Researcher: The chemical problem here is a mixed surface. Within one small patch, the target offers lysines, aspartates, oily side chains and small polar groups, spread over helices and strands. A binder has to cover the grease without stranding the charges. The target is an OmpR/PhoB-type domain-containing protein from an unclassified Leptolyngbya, and the sequence may be one domain of it.

Target: MARQARSETLMLEDLFLKSGRSTIVDYQTMKDCVGIDLREKRYLMRSVKRRLWNLHQICVSPVQDKGYYIHG

Starting nanobody: QVQLVETGGGLVQAGGSLRLSCAASGSTISSYNMGWFRQAPGKEREFVATINSRGDLTYYADSVKGRFTISRDNGKNMVYLQMHSLKPEDTAIYYCAASRNYLGRDSGLYGYWGQGTQVTVSS

Backbone model:
Amino acid sequence: MARQARSETLMLEDLFLKSGRSTIVDYQTMKDCVGIDLREKRYLMRSVKRRLWNLHQICVSPVQDKGYYIHG
Amino acid sequence: QVQLVETGGGLVQAGGSLRLSCAASGSTISSYNMGWFRQAPGKEREFVATINSRGDLTYYADSVKGRFTISRDNGKNMVYLQMHSLKPEDTAIYYCAASRNYLGRDSGLYGYWGQGTQVTVSS
Repeated sequence: MARQARSETLMLEDLFLKSGRSTIVDYQTMKDCVGIDLREKRYLMRSVKRRLWNLHQICVSPVQDKGYYIHG
Repeated sequence: QVQLVETGGGLVQAGGSLRLSCAASGSTISSYNMGWFRQAPGKEREFVATINSRGDLTYYADSVKGRFTISRDNGKNMVYLQMHSLKPEDTAIYYCAASRNYLGRDSGLYGYWGQGTQVTVSS
């Protein structure tokens, strides 16, 4: 059985899916979602990025001091 | 381009409730993330709430969580702000705003704005 993803990973994945492509989601919105400032714990985005790509073919990248951009 | 017009502002006693409406025209809002902002005299414009284009993500300023609810009806091209348990510090001009490419709290990243509606909360 595959290991279950962390709840923060699933919550952030859902946030990015619902935000839509060609959109910036700011760090405060991400913090409201998971209670964590992702600028301080960037390693959490590793599994989020992998799941977004593998399951949904969505690429995201950081935008300095703003949040993450969801590529179109 | 989209034009936004806020209505529903007024005078209400502390502890009261008010519902603001934002009517959009010129374009459907179904492709826009929407926000409510407010500005008291002599203060900078403050984030209140935001809602994504589908209406299934909502986020609030800490000062309004549990008291205010943002919602949208894309079929009617409307956005709403339901306000409960109003306090004198909620007194401000309230603005509806729209962006296609931003979901968040920075007013500078919203490209379309209404003229605002005054909310005054008396004690």

Modeller: Structures and changes in binding alike are computed here, not measured, so whether any of these designs really binds is unknown. Numbering simply runs along each chain, not by an antibody scheme. The site includes the target's Leu15, Lys18, Thr29 and Asp32 on helices, and Ile24, Asp26 and Lys66 on strands. For the starting nanobody, the model finds no pose it can trust.

Researcher: Begin in the second binding loop, CDR2. Is the Tyr59→Phe variant a weaker or stronger partner for the target?

Modeller: Stronger, by a plain margin, in the predictions, so Phe59 enters the parent sequence. Tyr59 has no reliable contacts to compare, because the starting pose is unsettled. Phe59 sits against the target's Leu15, Thr29, Asp32 and Cys33. Losing the hydroxyl leaves a less polar ring, which probably suits the oily part of this pocket.

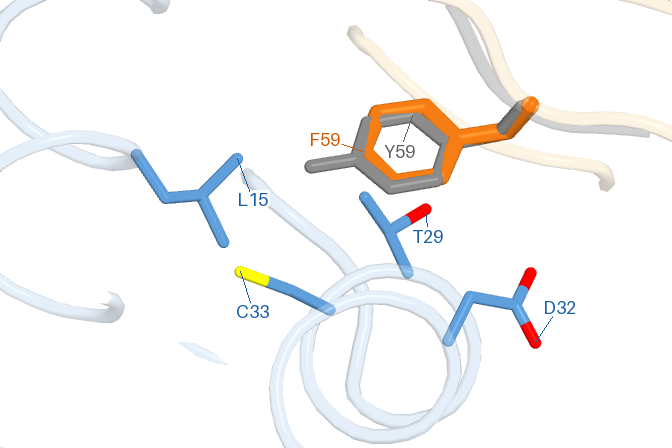
Tyr59→Phe, with the old side chain in gray, the new one in orange and the target's Leu15, Thr29, Asp32 and Cys33 in blue. These views use one predicted model apiece and draw its polar contacts as dashes; some don't hold up in repeat predictions, and the text doesn't count them.

Researcher: Next, a pair: Asn52→Asp in CDR2 and Asn101→Tyr in the third loop, CDR3. I'm tempted to drop it from the panel. Would that mean missing a better binder?

Modeller: No, drop it; predicted binding falls a long way, and the parent sequence stands. In the parent, Asn52's side chain hydrogen-bonds to the backbone of the target's Lys18, while Asn101 and the target's Ile24 bond backbone to backbone. With both replacements, the model loses its settled pose, so neither contact can be traced. The pair doesn't show which replacement does the harm.

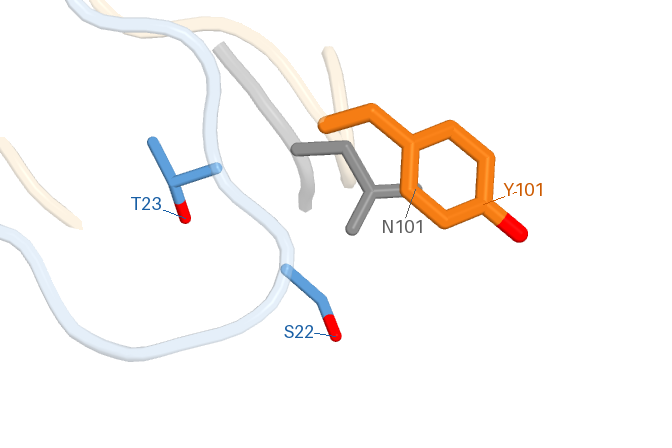
Asn101→Tyr from the paired step, near the target's Ser22 and Thr23.

Researcher: If the binder carried Gly104→Pro and Leu109→Met, both in CDR3, would its binding to the target get stronger?

Modeller: No, it would weaken greatly, by the model's estimate, so neither is kept. Gly104 only grazes the target's Asp26 and Thr29, and Leu109 lies against the target's Lys66. The pose dissolves once both change. Proline is far more rigid than glycine, which may upset the loop, but this step alone can't separate the two.

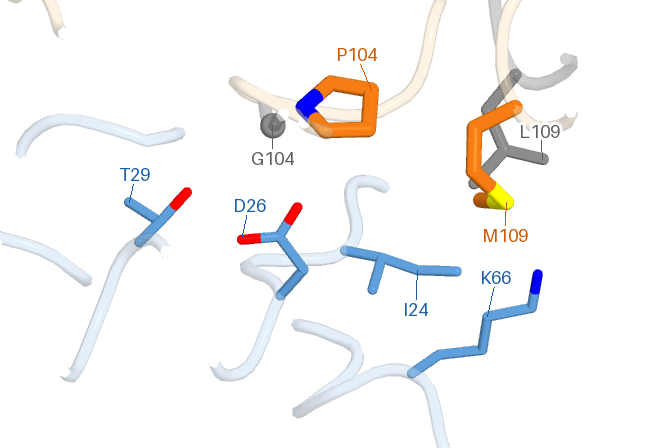
Gly104→Pro and Leu109→Met, with the target's Ile24, Asp26, Thr29 and Lys66.

Researcher: Does Asp56→Gln, in CDR2, reduce the binder's affinity for the target?

Modeller: No, predicted affinity seems steady, and the parent sequence keeps Asp56. Both side chains rest against the target's Lys18. Since uncharged glutamine does as well as aspartate, a negative charge is probably not essential here. The binder's Leu103 also gains a backbone-to-backbone hydrogen bond with the target's Asp26, without any visible benefit to the prediction.

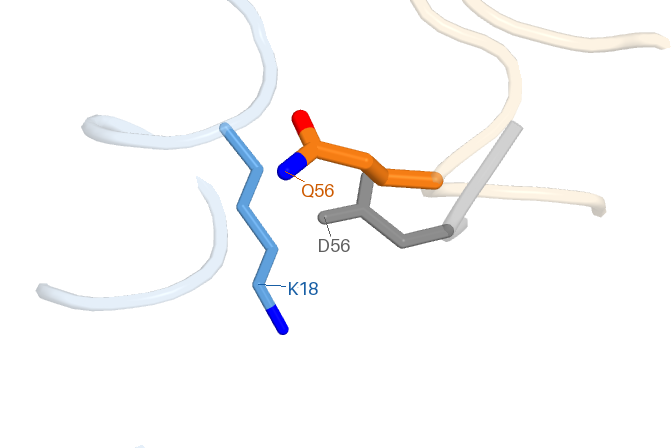
Asp56→Gln beside the target's Lys18.

Researcher: Up, down, or flat: binding after Tyr102→Arg together with Asp106→Pro, both in CDR3?

Modeller: Down, and far down, in the predictions; the parent sequence is unchanged. Tyr102 covers the target's Ile24 and Asp26 and hydrogen-bonds to that aspartate. Asp106 forms a salt bridge with the target's Lys66. The double variant has no dependable pose. Proline cannot replace the lost negative charge, which may contribute, but the share owed to each replacement is unknown.

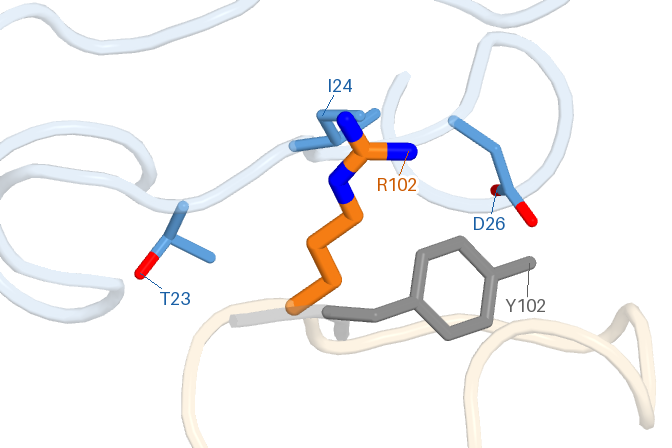
Tyr102→Arg laid onto the earlier design's pose, with the target's Thr23, Ile24 and Asp26.

Researcher: In a hypothetical where the parent sequence acquires Arg100→Asn and Gly104→Gln in CDR3, which direction would binding move?

Modeller: Downward, most likely, and by a large amount, so both are left out. The original residues do little by direct contact: Arg100 lightly touches the target's Thr23, and Gly104 skims Asp26 and Thr29. Even so, the variant's pose can't be pinned down. Glutamine puts a sizeable side chain where glycine has none, a possible cause that the pairing leaves unproven.

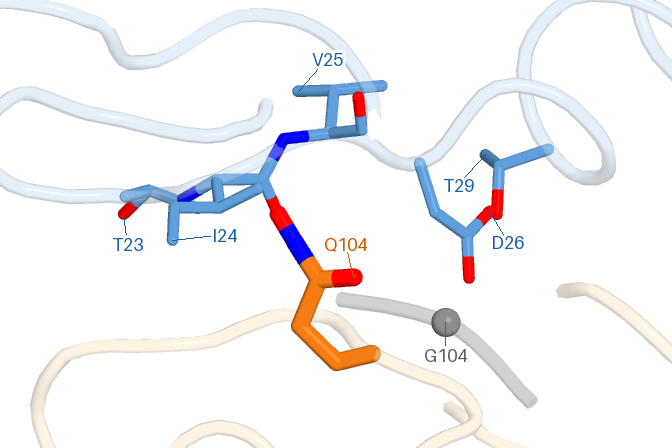
Gly104→Gln from the paired step, near the target's Thr23, Ile24, Val25, Asp26 and Thr29.

Researcher: Staying in CDR3, is the Arg105→Ile variant a weaker or stronger partner for the target?

Modeller: Weaker by far, the model suggests, so Arg105 remains. It has several roles: its backbone hydrogen-bonds to the target's Asp26, its side chain lies along Gln28, and its positive charge pairs with Asp32. With isoleucine, no trustworthy pose emerges. Isoleucine has no charge to offer Asp32, which is a likely reason for the loss.

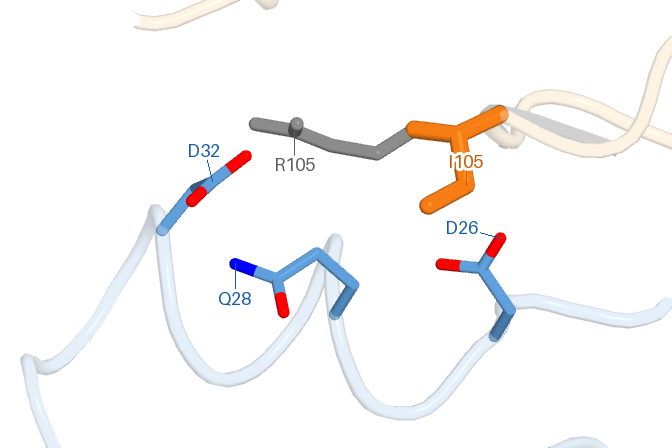
Arg105→Ile laid onto the earlier design's pose, with the target's Asp26, Gln28 and Asp32.

Researcher: Ser99→Val is at the start of CDR3. I'm tempted to drop it from the panel. Would that mean missing a better binder?

Modeller: Yes, keep it; predicted binding improves greatly, and Val99 joins the parent sequence. Neither serine nor valine has a lasting contact with the target, so any benefit is presumably indirect. Elsewhere in the loop, Asn101 now leans on the target's Ser22. Leu103 gains a backbone-to-backbone bond with Asp26 and packing on Thr29, while giving up Ser19. Those shifts accompany the gain but don't prove its cause.

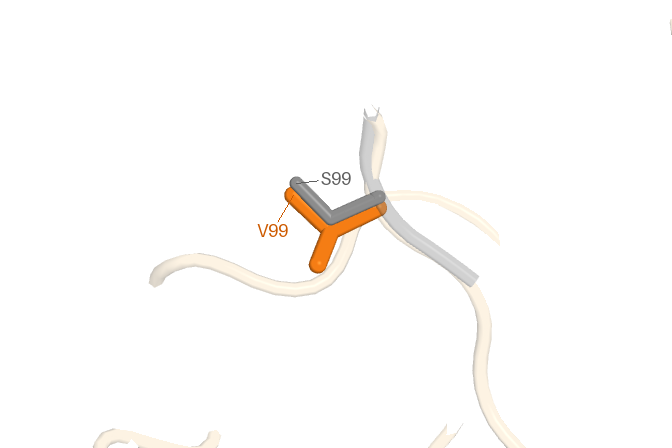
Ser99→Val, with no target residue close enough to be drawn.

Researcher: If the binder carried Asp56→Tyr in CDR2 and Asn101→Tyr in CDR3, would its binding to the target get stronger?

Modeller: No, it would plainly weaken, according to the prediction, and the parent sequence stays put. The direct contacts survive: residue 56 still rests on the target's Lys18, and residue 101 still touches Ser22 and shares its backbone bond with Ile24. What's new is the binder's Asp62 sitting near the target's Asp32. Two like charges repel, which may account for some of the loss. Neither tyrosine can be blamed individually.

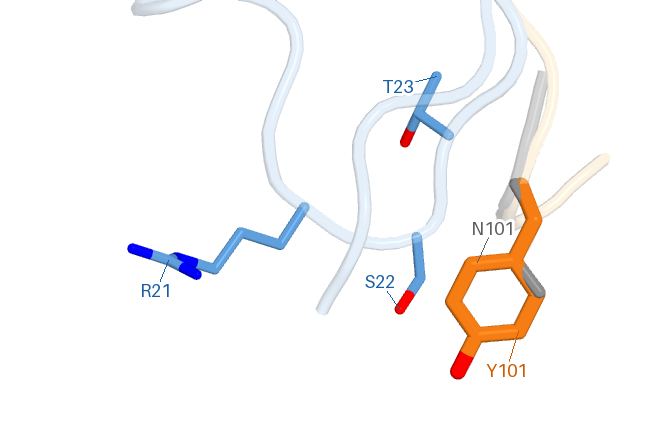
Asn101→Tyr from the paired step, near the target's Arg21, Ser22 and Thr23.

Researcher: Does Asp106→Glu, in CDR3, reduce the binder's affinity for the target?

Modeller: No, affinity seems steady in the model, so there is no reason to move the parent sequence. Aspartate and glutamate both make a salt bridge with the target's Lys66. Glutamate is longer but carries the same negative charge, and that probably explains the even result.

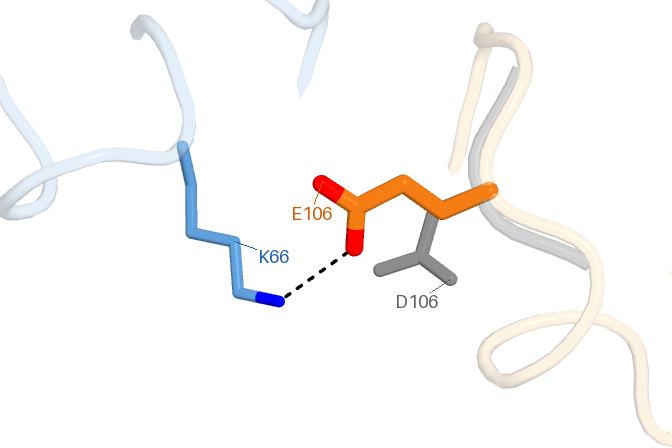
Asp106→Glu facing the target's Lys66.

Researcher: Up, down, or flat: binding after Leu57→Phe in CDR2?

Modeller: Down, by a large predicted margin; Leu57 stays. The contact list would not have warned you. Leucine packs on the target's Leu15 and Lys18, and phenylalanine keeps both while adding Thr29. Perhaps the bulkier ring fits poorly in this spot, but the contacts themselves don't explain the drop.

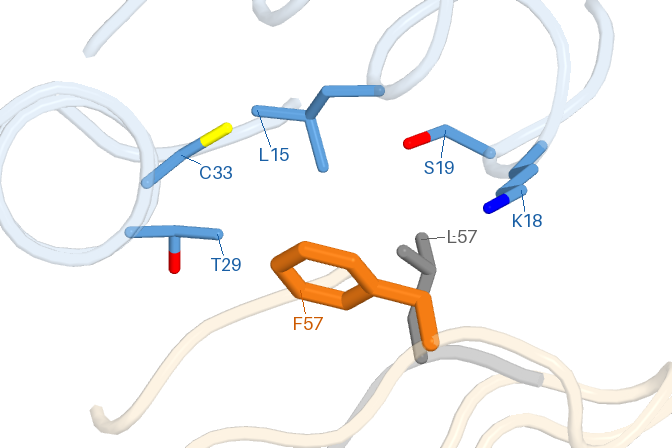
Leu57→Phe among the target's Leu15, Lys18, Ser19, Thr29 and Cys33.

Researcher: In a hypothetical where the parent sequence acquires Gly104→Ala in CDR3, which direction would binding move?

Modeller: Downward, most likely, and far, so glycine is retained. This time residue 104 changes alone. Gly104 makes only slight contact with the target's Asp26 and Thr29, yet alanine leaves the model without a settled pose. Alanine adds just one methyl group, so the loop probably has little room, or little freedom, to spare here.

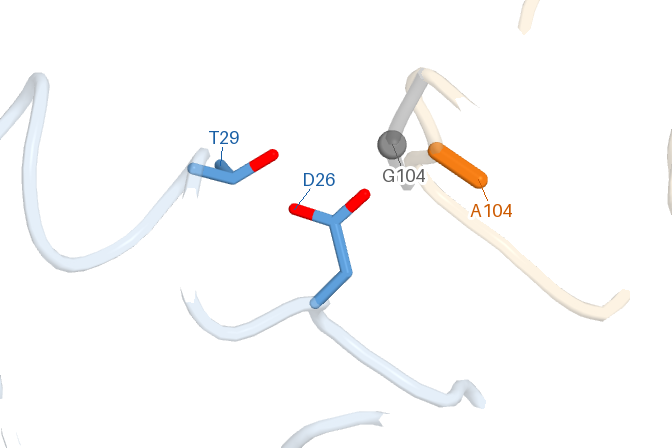
Gly104→Ala laid onto the earlier design's pose, with the target's Asp26 and Thr29.

Researcher: Take Asp106→Tyr with Leu109→Tyr, both in CDR3. Is that variant a weaker or stronger partner for the target?

Modeller: Apparently neither; the prediction is level, and the parent sequence carries on as before. Asp106 gives up its salt bridge with the target's Lys66, and Tyr106 packs on Asp26 instead. Leu109 merely brushes Lys66, whereas Tyr109 packs on it and hydrogen-bonds to it. The new lysine contact may offset the lost charge pair, though the replacements were not separated.

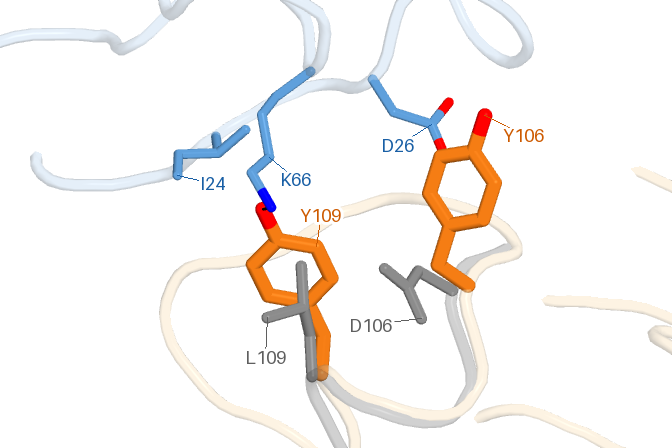
Asp106→Tyr and Leu109→Tyr, with the target's Ile24, Asp26 and Lys66.

Researcher: I'm tempted to drop Asn101→Gly with Leu109→Met, another CDR3 pair, from the panel. Would that mean missing a better binder?

Modeller: Yes, keep it; binding is predicted to be plainly better, and both replacements enter the parent sequence. Gly101 loses the side-chain contact with the target's Ser22 but preserves the backbone bond with Ile24. Met109 touches Lys66 as lightly as Leu109 did. Nothing in these contacts accounts for the gain, and the credit can't be divided. It does suggest that the Ser22 contact is dispensable.

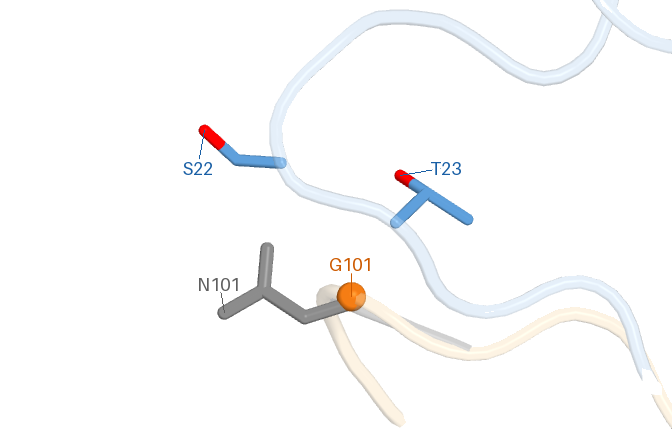
Asn101→Gly from the paired step, near the target's Ser22 and Thr23.

Researcher: Back to CDR2. If the binder carried Phe59→His, would its binding to the target get stronger?

Modeller: No, it would weaken severely in the model's view, so Phe59 is kept. Phenylalanine lies against the target's Leu15, Thr29 and Asp32; histidine holds on to Thr29 alone. Histidine is aromatic too, but smaller and more polar, so it is probably a poor substitute beside an oily leucine.

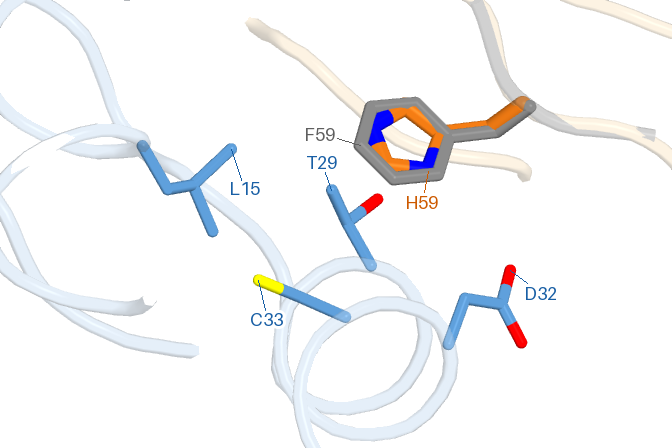
Phe59→His, with the target's Leu15, Thr29, Asp32 and Cys33.

Researcher: Does Asp106→Leu, in CDR3, reduce the binder's affinity for the target?

Modeller: Yes, predicted affinity seems to decrease plainly, and Asp106 stays in place. The salt bridge with the target's Lys66 disappears, and leucine offers only a faint touch on Asp26. An uncharged, oily side chain can't pair with lysine, which likely explains the decline.

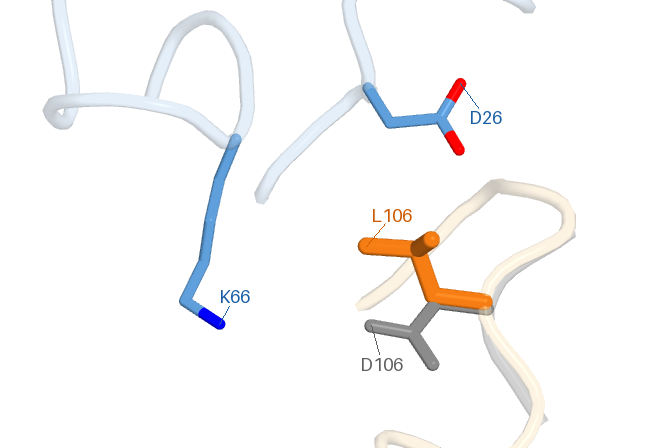
Asp106→Leu, with the target's Asp26 and Lys66.

Researcher: Up, down, or flat: binding after Tyr102→Leu in CDR3?

Modeller: Down, plainly, by prediction; the parent sequence retains Tyr102. Tyrosine packs on the target's Ile24 and Asp26 and hydrogen-bonds to Asp26. Leucine covers Ile24 only, and its side chain cannot hydrogen-bond, a probable part of the cost. The binder's Asp62 also ends up near the target's Asp32, an unhelpful pairing of like charges.

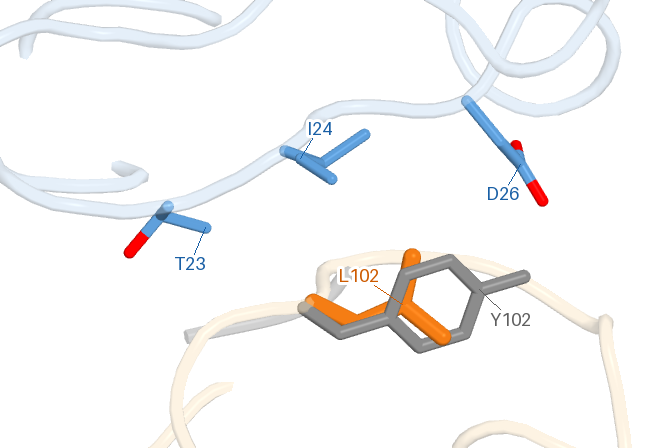
Tyr102→Leu, with the target's Thr23, Ile24 and Asp26.

Researcher: In a hypothetical where the parent sequence acquires Asp56→Ser in CDR2 and Leu103→Arg in CDR3, which direction would binding move?

Modeller: Downward, most likely, with a large loss, so neither is adopted. Ser56 no longer has a steady contact with the target's Lys18. Arg103 keeps the backbone-to-backbone bonds with Ile24 and Asp26, but loses both its backbone bond to Thr29 and its packing there, touching Val25 instead. Serine's smaller size may explain the lost lysine contact; how much each replacement costs remains open.

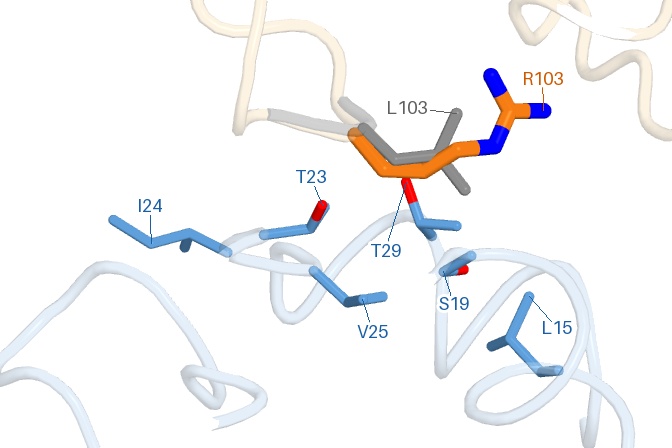
Leu103→Arg from the paired step, with the target's Leu15, Ser19, Thr23, Ile24, Val25 and Thr29.

Researcher: One more at a familiar CDR3 position: is the Asp106→Ile variant a weaker or stronger partner for the target?

Modeller: Weaker, it appears, by a plain predicted margin, so aspartate stays. Isoleucine loses the salt bridge with the target's Lys66 and just grazes Asp26. As with leucine, the missing negative charge is the likeliest explanation.

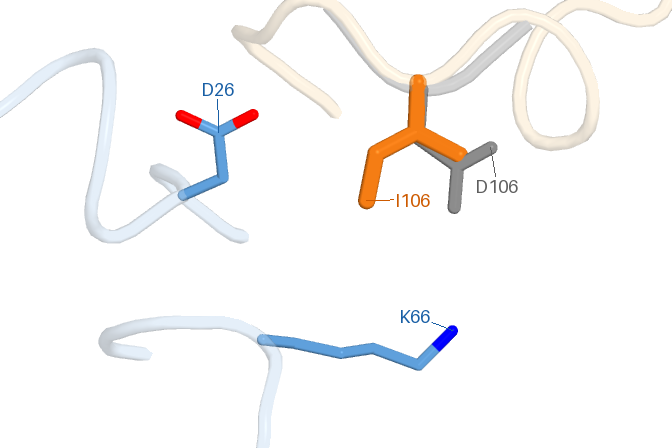
Asp106→Ile, with the target's Asp26 and Lys66.

Researcher: Where does that leave the parent sequence?

Modeller: The best design carries Tyr59→Phe, Ser99→Val, Asn101→Gly and Leu109→Met. It is predicted to bind far better than the starting nanobody, and its modelled pose is now a confident one.

Final design: QVQLVETGGGLVQAGGSLRLSCAASGSTISSYNMGWFRQAPGKEREFVATINSRGDLTFYADSVKGRFTISRDNGKNMVYLQMHSLKPEDTAIYYCAAVRGYLGRDSGMYGYWGQGTQVTVSS

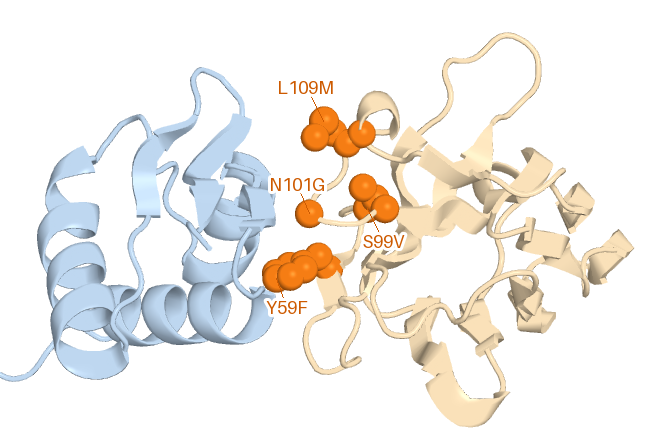
The whole final complex, with the target in pale blue, the binder in pale orange and the side chains that differ from the start as orange spheres.

Researcher: So what does this target want from a binder?

Modeller: The predictions favor a greasy CDR2 contact beside a CDR3 that matches charges and bonds through its backbone. At 59, phenylalanine suits the target's Leu15 region better than tyrosine, and far better than histidine. At 57, leucine is favored over the larger phenylalanine. Position 56 accepts aspartate or glutamine against Lys18. Asn52 bonds to Lys18's backbone and is worth keeping, though it was only changed alongside another residue.

In CDR3, Tyr102 should both cover Ile24 and hydrogen-bond to Asp26. Arg105 supplies the positive charge for Asp32. Position 106 wants an acid for Lys66: aspartate and glutamate rank alike, while leucine and isoleucine fall behind. Tyrosine held level there only with Tyr109 beside it. Leu103 contributes backbone bonds and packing on Thr29, but its own side chain's worth was never isolated.

Keep glycine at 104, since even alanine is predicted to be very costly. Valine at 99 helps without touching the target, a reminder that residues behind the interface can matter. Glycine at 101 and methionine at 109 are favored as a pair, with their separate effects unknown. Above all, avoid removing a charge that has a partner, adding bulk where the loop is tight, or judging a replacement by its number of contacts alone.